Design review of a nanobody against DEHA2F13706p

A helical phenylalanine is the most distinctive residue of this site on DEHA2F13706p. The site around it is built largely from loops, which mix tyrosines and methionines with serines and acidic side chains.

Target sequence: MGRKLISSGSTFEKEIGYSRAVVVGEMVFVSGTTGYDYTTMEISDNVIEQADQTIRNIENALVEAGSCLQDVVKVTYILPDASEFERCWPTLRKYFGNIKPAATMISAKLADISMKIEIEVIALKVH

Starting nanobody (VHH, 121 residues): QVQLQESGGGLVQPGGSLRLSCAASGRTSGKLAMSWFRQAPGKEREFVATALYSGDSTFYADSVQGRFTVSRDNAKNTVYLQMNSLKPEDTAVYYCAIGPPFSPSYDAAYWGQGTQVTVSS

Co-folded model of the target and the binder:
């Protein structure tokens, strides 16, 4: 059983040595993702909008890996400002409310001050 | 549309220094990373250094760590590369690039035309 690497062709993926996602058997591990809109090269100043864009970016990676948001079993939320997490709840509920993955939230600095939330997921593909 | 203009390349002796600049003009609608890449003749383009939007987060290829320093001036939309202790293997065309950090697509970055750096005795 080998691993399948999902790459977006990003320069940083090559230079740092990471993949957009990794598929091992039925498991999909999606790298930590932030709220940039890669079609406009924008990131919102609003954590709620960043959370929405982040989950849509994650969904795209899952689809490329042959999976979907319904397959997510674990989610980790990372916010530099823990007080902003509650503002994201309606958005998180929109995407995960019926899926109910195991969840962790931590507060930590992210790679750049413009990033207000980073999300990573693990999915288990189900037929 | 964003246009990138590199400058500061040239001929220098081993052990010397050069400072590259790359100014972004035109409209940018995001808080983007600014990076330097280089391509020597017959080789693939390789990463050199990047500065994230705040400038607090920088990182470097192993081959240039400790010799090169990347910095940026967000008011001028300009990134700089201070290259010290230059070696013949640093000879390359140096390209500036701007795009979202950790972008999922190579197409999400804008590239400059490049500036030649030649390190020769």
């Amino acid at each position: 059983m080998g691993r399948k690497l999902i790459s977006s062709g990003s320069t940083f993926e090559k230079e740092i040595g990471y993949s957009r996602a990794v598929v091992v058997g039925e498991m999909v591990f999606v790298s930590g993702t932030t709220g940039y809109d890669y079609t406009t090269m924008e990131i919102s100043d609003n954590v709620i909008e960043q959370a929405d864009q982040t989950i849509r970016n994650i969904e795209n990676a899952l689809v490329e890996a042959g999976s979907c948001l319904q397959d997510v079993v674990k989610v980790t939320y990372i916010l530099p400002d823990a007080s902003e997490f509650e503002r994201c709840w309606p958005t998180l509920r929109k995407y995960f409310g019926n899926i109910k993955p195991a969840a962790t939230m931590i507060s930590a600095k992210l790679a750049d001050i413009s990033m207000k939330i980073e999300i990573e997921v693990i999915a288990l593909k189900v037929h | 549309q964003v246009q990138l203009q590199e400058s500061g390349g040239g001929l220098v002796q081993p052990g010397g220094s050069l400072r590259l600049s790359c100014a972004a003009s035109g409209r940018t609608s995001g808080k983007l990373a600014m990076s330097w890449f280089r391509q020597a003749p017959g080789k693939e383009r390789e990463f050199v250094a990047t500065a994230l939007y705040s400038g607090d987060s920088t990182f470097y290829a192993d081959s240039v760590q400790g010799r090169f320093t990347v910095s940026r001036d967000n008011a001028k939309n300009t990134v700089y590369l201070q290259m010290n202790s230059l070696k013949p293997e640093d000879t390359a065309v140096y390209y500036c690039a701007i795009g979202p950090p950790f972008s999922p697509s190579y197409d999400a970055a804008y590239w400059g035309q490049g500036t030649q750096v030649t390190v020769s005795s």

All structures and binding effects here come from computation, and only experiments could confirm them. Numbering runs sequentially along each chain and follows no antibody scheme.

In the starting model, that phenylalanine, target F12, meets binder T50 and F102. CDR3 also covers target Y36, Y38 and M41, CDR1 reaches target E42 and D45, and CDR2 lies along target A111 to I113. Each variant makes two swaps in the working design, the best binder up to that point, and is compared with it.

Variant 1. S35→P changes a CDR1 serine that grazes target F12, and S54→A a CDR2 serine that has a backbone hydrogen bond with target D112 and rests against I113. Predicted binding is weaker, and the model finds no reliable pose. Proline may disturb the strand leaving CDR1, though its effect cannot be separated from that of the alanine.

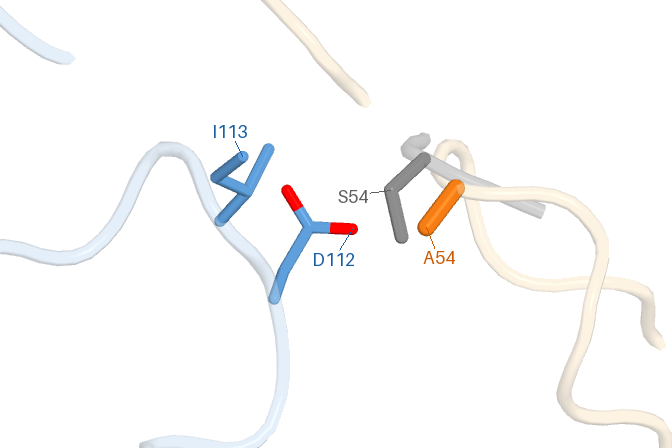
Binder S54→A beside target D112 and I113, with the old side chain gray, the new one orange and target residues blue. The close-ups each come from a single predicted structure, whose polar contacts are dashed; the discussion ignores those that don't recur across predictions.

Variant 2. P101→M and S103→V both fall in CDR3, where the proline lies against target Y36 and M115 and the serine has a backbone hydrogen bond with target S10. The pair is expected to hurt. The binder's placement becomes uncertain, perhaps because the loop loses the restraint of the proline ring.

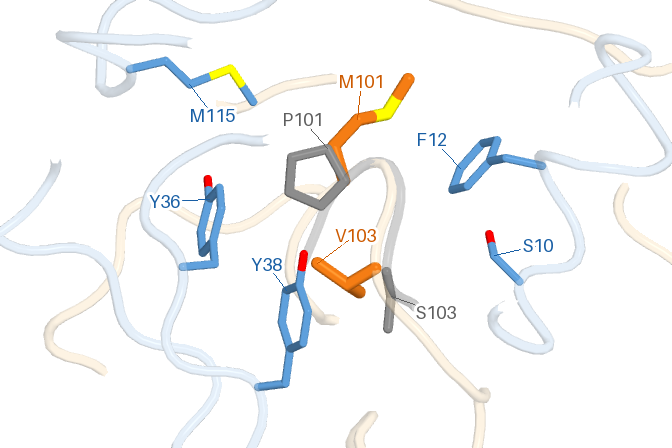
Binder S103→V and P101→M with target S10, F12, Y36, Y38 and M115.

Variant 3. In CDR3, P104→I replaces a proline that contacts target R20 and Y38 and has a backbone hydrogen bond with S8, while Y110→I replaces a tyrosine resting on target M41. Predicted binding is essentially unchanged, so neither swap is kept. Binder I104, which unlike proline has an amide hydrogen, bonds backbone to backbone with target T11, and binder I110 still meets target M41. Binder F102 and S103 gain hydrogen bonds to target S10 and Y38 respectively, while binder S29 loses its bond to target E42. Gains and losses may cancel.

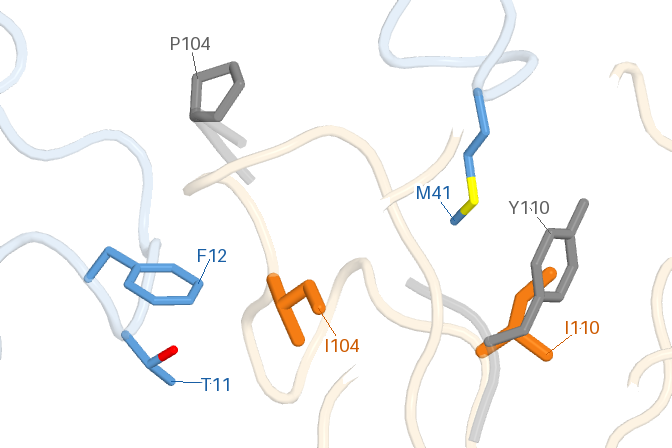
Binder P104→I and Y110→I with target T11, F12 and M41, the old binder overlaid on the new pose.

Variant 4. L32→P alters the CDR1 leucine lying against target Y36 and M41, and Y106→H the CDR3 tyrosine against target T11. The modelled interface deteriorates, leaving no dependable pose. Both swaps reduce nonpolar surface, and proline could also distort CDR1.

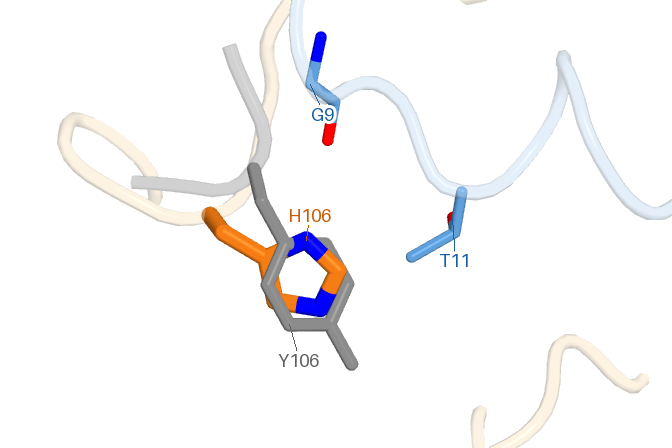
Binder Y106→H near target G9 and T11.

Variant 5. P100→L and F102→Y change the middle of CDR3. The proline sits against target Y36, Y38 and M41, and the phenylalanine against target F12 and I16. Together they are predicted to destabilize the complex. With no trustworthy pose to inspect, an altered loop shape and a hydroxyl forced into a nonpolar contact are both plausible causes.

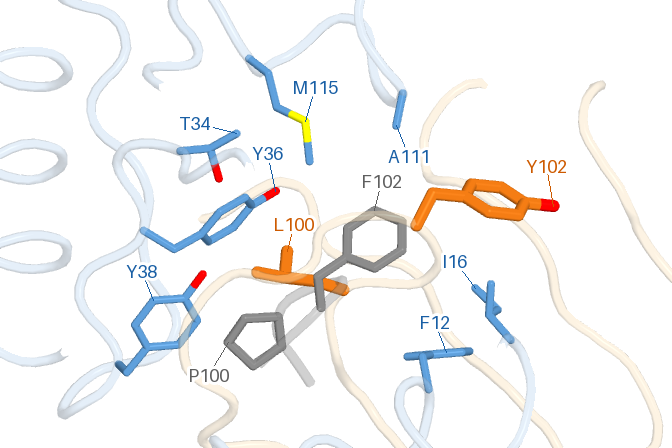
Binder P100→L and F102→Y with target F12, I16, T34, Y36, Y38, A111 and M115.

Variant 6. G30→R adds a long, charged side chain where CDR1 only brushes target M41 and E42, and P100→M replaces the proline against target Y36, Y38 and M41. Predicted binding is weaker, and the pose is again unresolved. This variant and the previous one both remove binder P100, which suggests that a flexible hydrophobic chain cannot stand in for its ring.

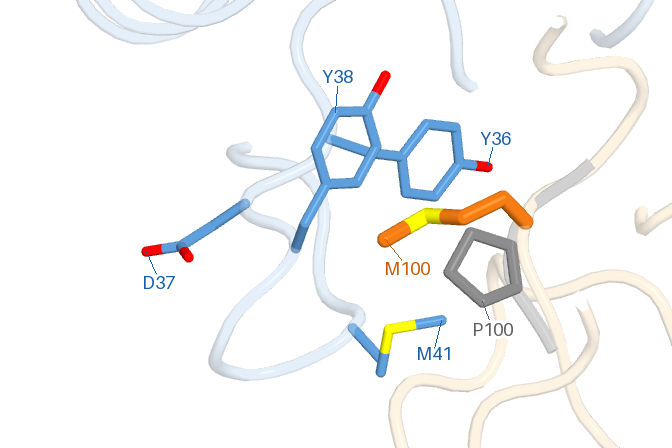
Binder P100→M among target Y36, D37, Y38 and M41.

Variant 7. P104→I returns, now with Y110→N, replacing the proline that meets target S8, R20 and Y38 and the tyrosine on target M41. Predicted binding is much stronger, and this becomes the working design. Binder I104 bonds backbone to backbone with target T11 and lays its side chain on F12, while binder N110 only skims target M41. Binder F102 gains a backbone hydrogen bond with target S10, and framework F37 and W111 settle against target F12 and T11 respectively. Only position 110 differs from variant 3, so asparagine is favored over isoleucine there, possibly because it lets CDR3 and the framework sit closer to the helix.

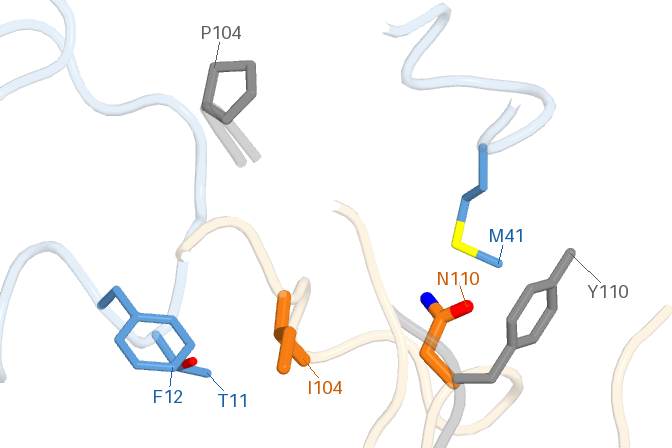
Binder P104→I and Y110→N with target T11, F12 and M41, the old binder overlaid on the new pose.

Variant 8. S54→G trims the CDR2 serine beside target D112 and I113, and S103→R lengthens a CDR3 residue now in only faint contact with target S10, F12 and Y38. The modelled interface improves, and both swaps are carried forward. Binder G54 keeps the backbone bond with target D112, and binder R103 lies along target Y38 and hydrogen bonds to it. That contact may outweigh the nearby positive charge of target R20 and the loss of a salt bridge between binder R27 and target E42, though the glycine could also contribute.

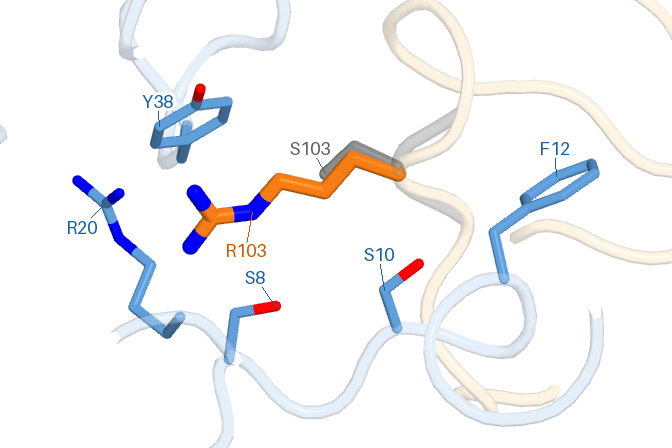
Binder S103→R with target S8, S10, F12, R20 and Y38.

Variant 9. S29→N changes a CDR1 serine at the edge of target E42, and P101→I the proline now nestled against target Y36, D112 and M115. The combination is expected to hurt. Binder N29 makes fuller contact with target E42, but binder I101 retains only target M115, and binder I104 loses a backbone hydrogen bond it had with target S10. The proline probably helps shape the neighboring stretch of loop.

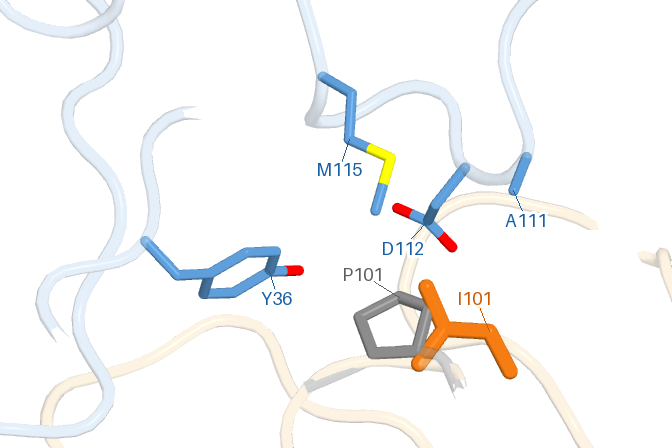
Binder P101→I with target Y36, A111, D112 and M115.

Variant 10. G30→H alters a CDR1 position with no lasting target contact, while P101→F puts an aromatic ring in place of the proline against target Y36, D112 and M115. Predicted binding is weaker. Binder H30 finds no steady partner, and F101 meets target A111 and M115 but gives up Y36 and D112. Although binder R103 gains contact with target S8, the bond between binder I104 and target S10 goes again, consistent with a disturbed CDR3.

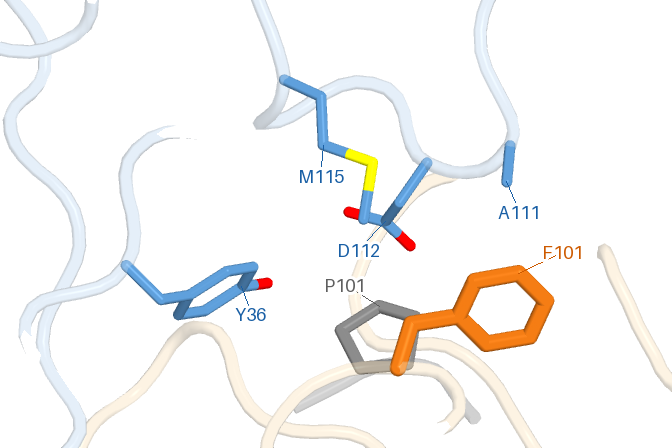
Binder P101→F with target Y36, A111, D112 and M115.

Variant 11. G54→Q adds a side chain to the glycine bonded to target D112, and Y106→W enlarges the ring on target T11. These swaps are predicted to destabilize the complex. Both positions keep their contacts, and binder Q54 adds target I113. The cost seems to lie elsewhere, as binder R103 and I104 lose their respective hydrogen bonds to target Y38 and S10.

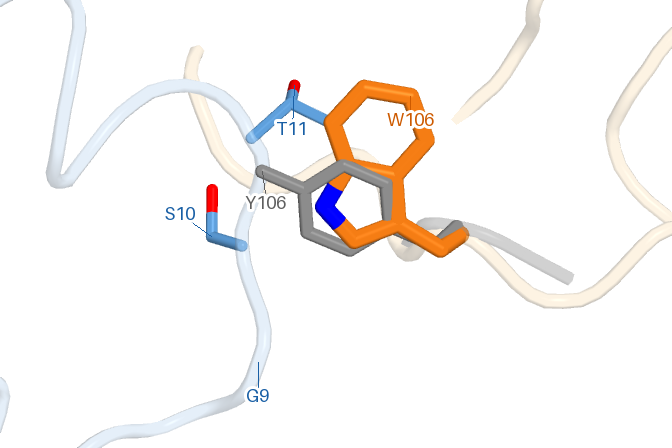
Binder Y106→W beside target G9, S10 and T11.

Variant 12. G54→L and S57→T are both in CDR2, where the glycine has its backbone bond with target D112 and the serine lightly meets target A111. The modelled interface deteriorates. Binder L54 trades that bond for contact with target I113, binder T57 has no stable partner, and binder I104 loses its bond to target S10. The added hydrophobic contact apparently does not repay the lost hydrogen bonding.

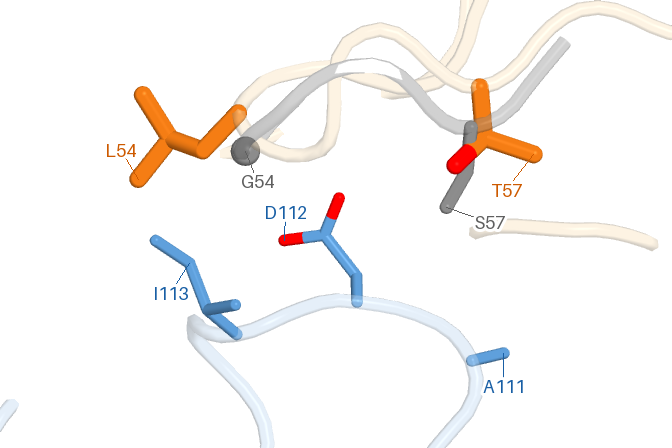
Binder G54→L and S57→T along target A111, D112 and I113.

Variant 13. L52→F enlarges the CDR2 leucine against target A111 and D112, and G99→V adds a branched side chain where CDR3 just reaches target M41. Predicted binding is much weaker, and no credible pose emerges. The ring may crowd the target loop, or valine may forbid a backbone shape that glycine allows.

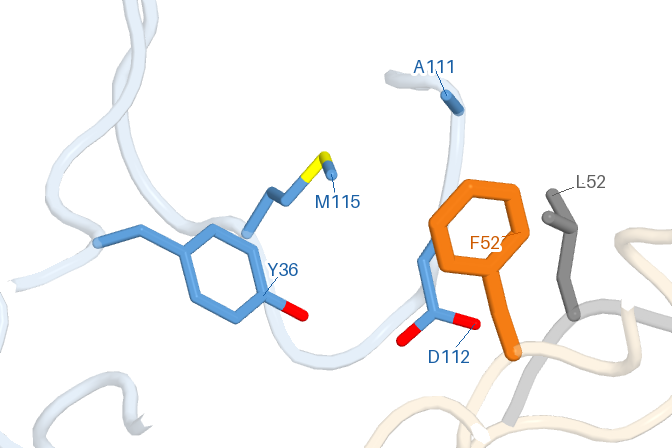
Binder L52→F with target Y36, A111, D112 and M115.

Variant 14. G30→Y in CDR1 and T50→I in CDR2 change residues that have no consistent target contact in the working design. The pair is expected to help, and both swaps are kept. Binder I50 now rests on target F12, a plausible gain from replacing a hydroxyl with hydrocarbon beside an aromatic ring. Binder Y30 has no steady partner, yet nearby R27 gains hydrogen bonds to the backbone of target T40 and M41 and lies against M41, so the tyrosine may act indirectly through CDR1.

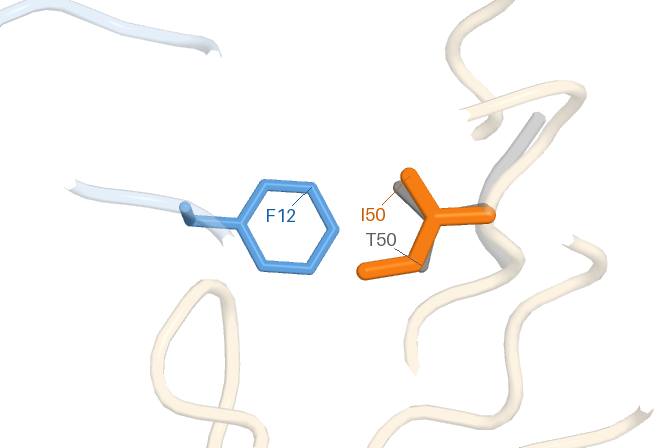
Binder T50→I beside target F12.

Variant 15. Y53→H changes a CDR2 residue with a backbone bond to target D112, and N110→Y restores tyrosine where the asparagine now sits against target M41. The modelled interface deteriorates sharply. Binder H53 adds hydrogen bonds to target D112 and S114, binder K31 gains one to the backbone of target I43, and binder Y110 still meets target M41. However, binder R27 loses its hold on target T40 and M41. Given variant 7, removing the asparagine is a likely cause, though this pair does not isolate it.

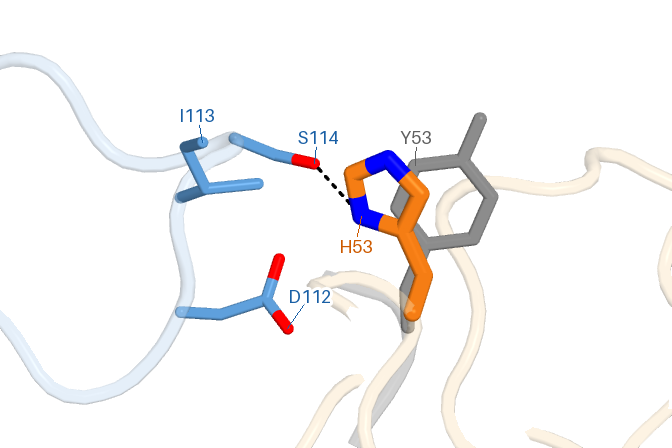
Binder Y53→H with target D112, I113 and S114.

Variant 16. R103→L removes the arginine bonded to target Y38, and I104→G strips the side chain from a residue that covers target F12 and has backbone bonds with S10 and T11. The swaps are predicted to destabilize the complex severely. The pose shifts, leaving binder L103 loosely near target G32 and A111, and binder G104 near target Y18, R20, G32 and T33. Binder F102, Y106 and N110 lose contacts too, suggesting that this segment anchors CDR3.

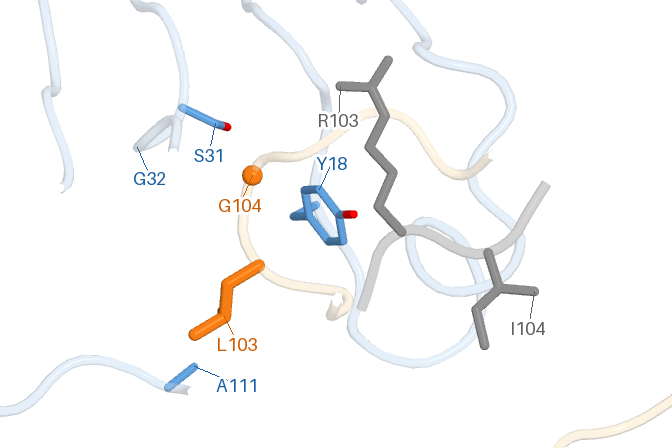
Binder I104→G and R103→L with target Y18, S31, G32 and A111, the old binder overlaid on the new pose.

Variant 17. L32→Y enlarges the CDR1 leucine against target Y36 and M41, while I104→V shortens the side chain on target F12 by one carbon. Predicted binding is far weaker. Binder V104 keeps the isoleucine's contacts, whereas binder Y32 only grazes the leucine's partners and binder N110 comes away from target M41. The contacts point to a poorly fitting tyrosine, without clearing the valine.

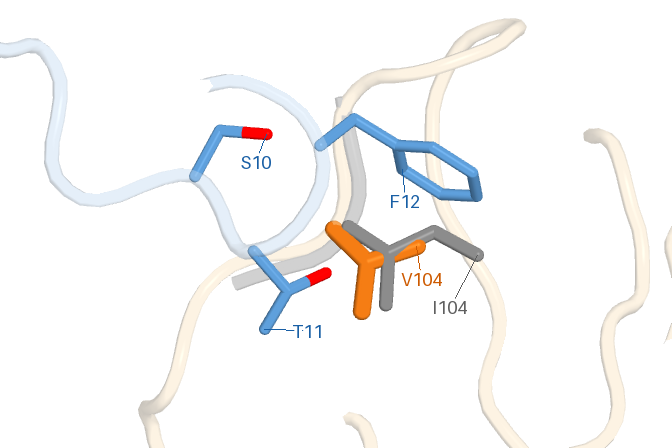
Binder I104→V with target S10, T11 and F12.

Variant 18. Y53→F removes the hydroxyl from the CDR2 residue with a backbone bond to target D112, and P100→Y puts a large ring where proline meets target Y36, Y38 and M41. This is expected to hurt greatly, and the binder cannot be placed with confidence. Crowding or a changed loop shape at position 100 would agree with variants 5 and 6.

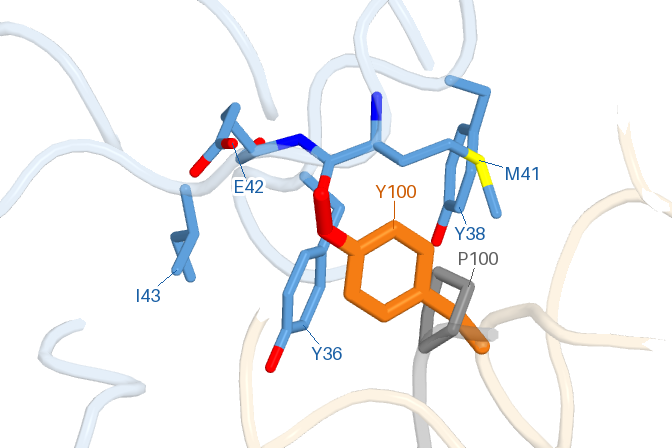
Binder P100→Y with target Y36, Y38, M41, E42 and I43.

The best design is variant 14, which carries G30→Y, T50→I, S54→G, S103→R, P104→I and Y110→N. Its predicted binding is much stronger than that of the starting nanobody, and its interface is modelled with confidence.

Final sequence: QVQLQESGGGLVQPGGSLRLSCAASGRTSYKLAMSWFRQAPGKEREFVAIALYGGDSTFYADSVQGRFTVSRDNAKNTVYLQMNSLKPEDTAVYYCAIGPPFRISYDAANWGQGTQVTVSS

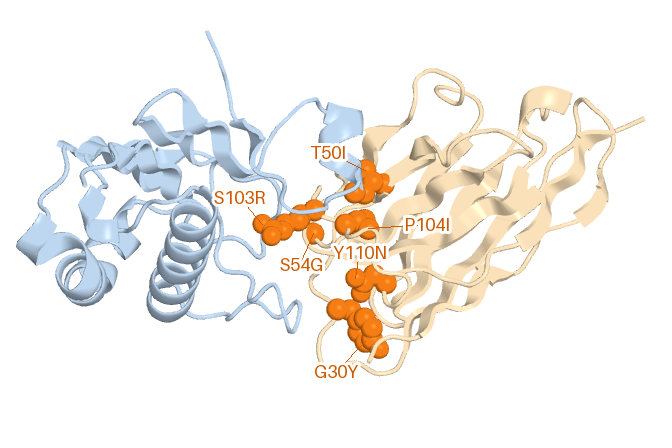
The final complex, with the target pale blue, the binder pale orange and side chains that differ from the start as orange spheres.

The predictions favor a binder that surrounds target F12 with nonpolar side chains, here F37, F47, I50, F102 and I104, while the CDR3 backbone hydrogen bonds to target S10 and T11. Against target Y36, Y38 and M41, they favor leucine at binder position 32, prolines at 100 and 101, arginine at 103 and a small, polar asparagine at 110. CDR2 does best with leucine at 52 and glycine at 54, keeping its backbone bonds to target D112. At the rim, binder R27, K31 and E44 form modelled salt bridges with target E42, D45 and K14 respectively, though no swap tests them.

The predictions argue against replacing binder P100 or P101, adding prolines in CDR1, enlarging positions 32, 52, 54 or 99, or giving up R103 and I104 together. Because swaps come in pairs, most of these single-position preferences are inferences. A new local contact is best judged by what happens around it, since several variants gain one, lose hydrogen bonds elsewhere and end with weaker predicted binding.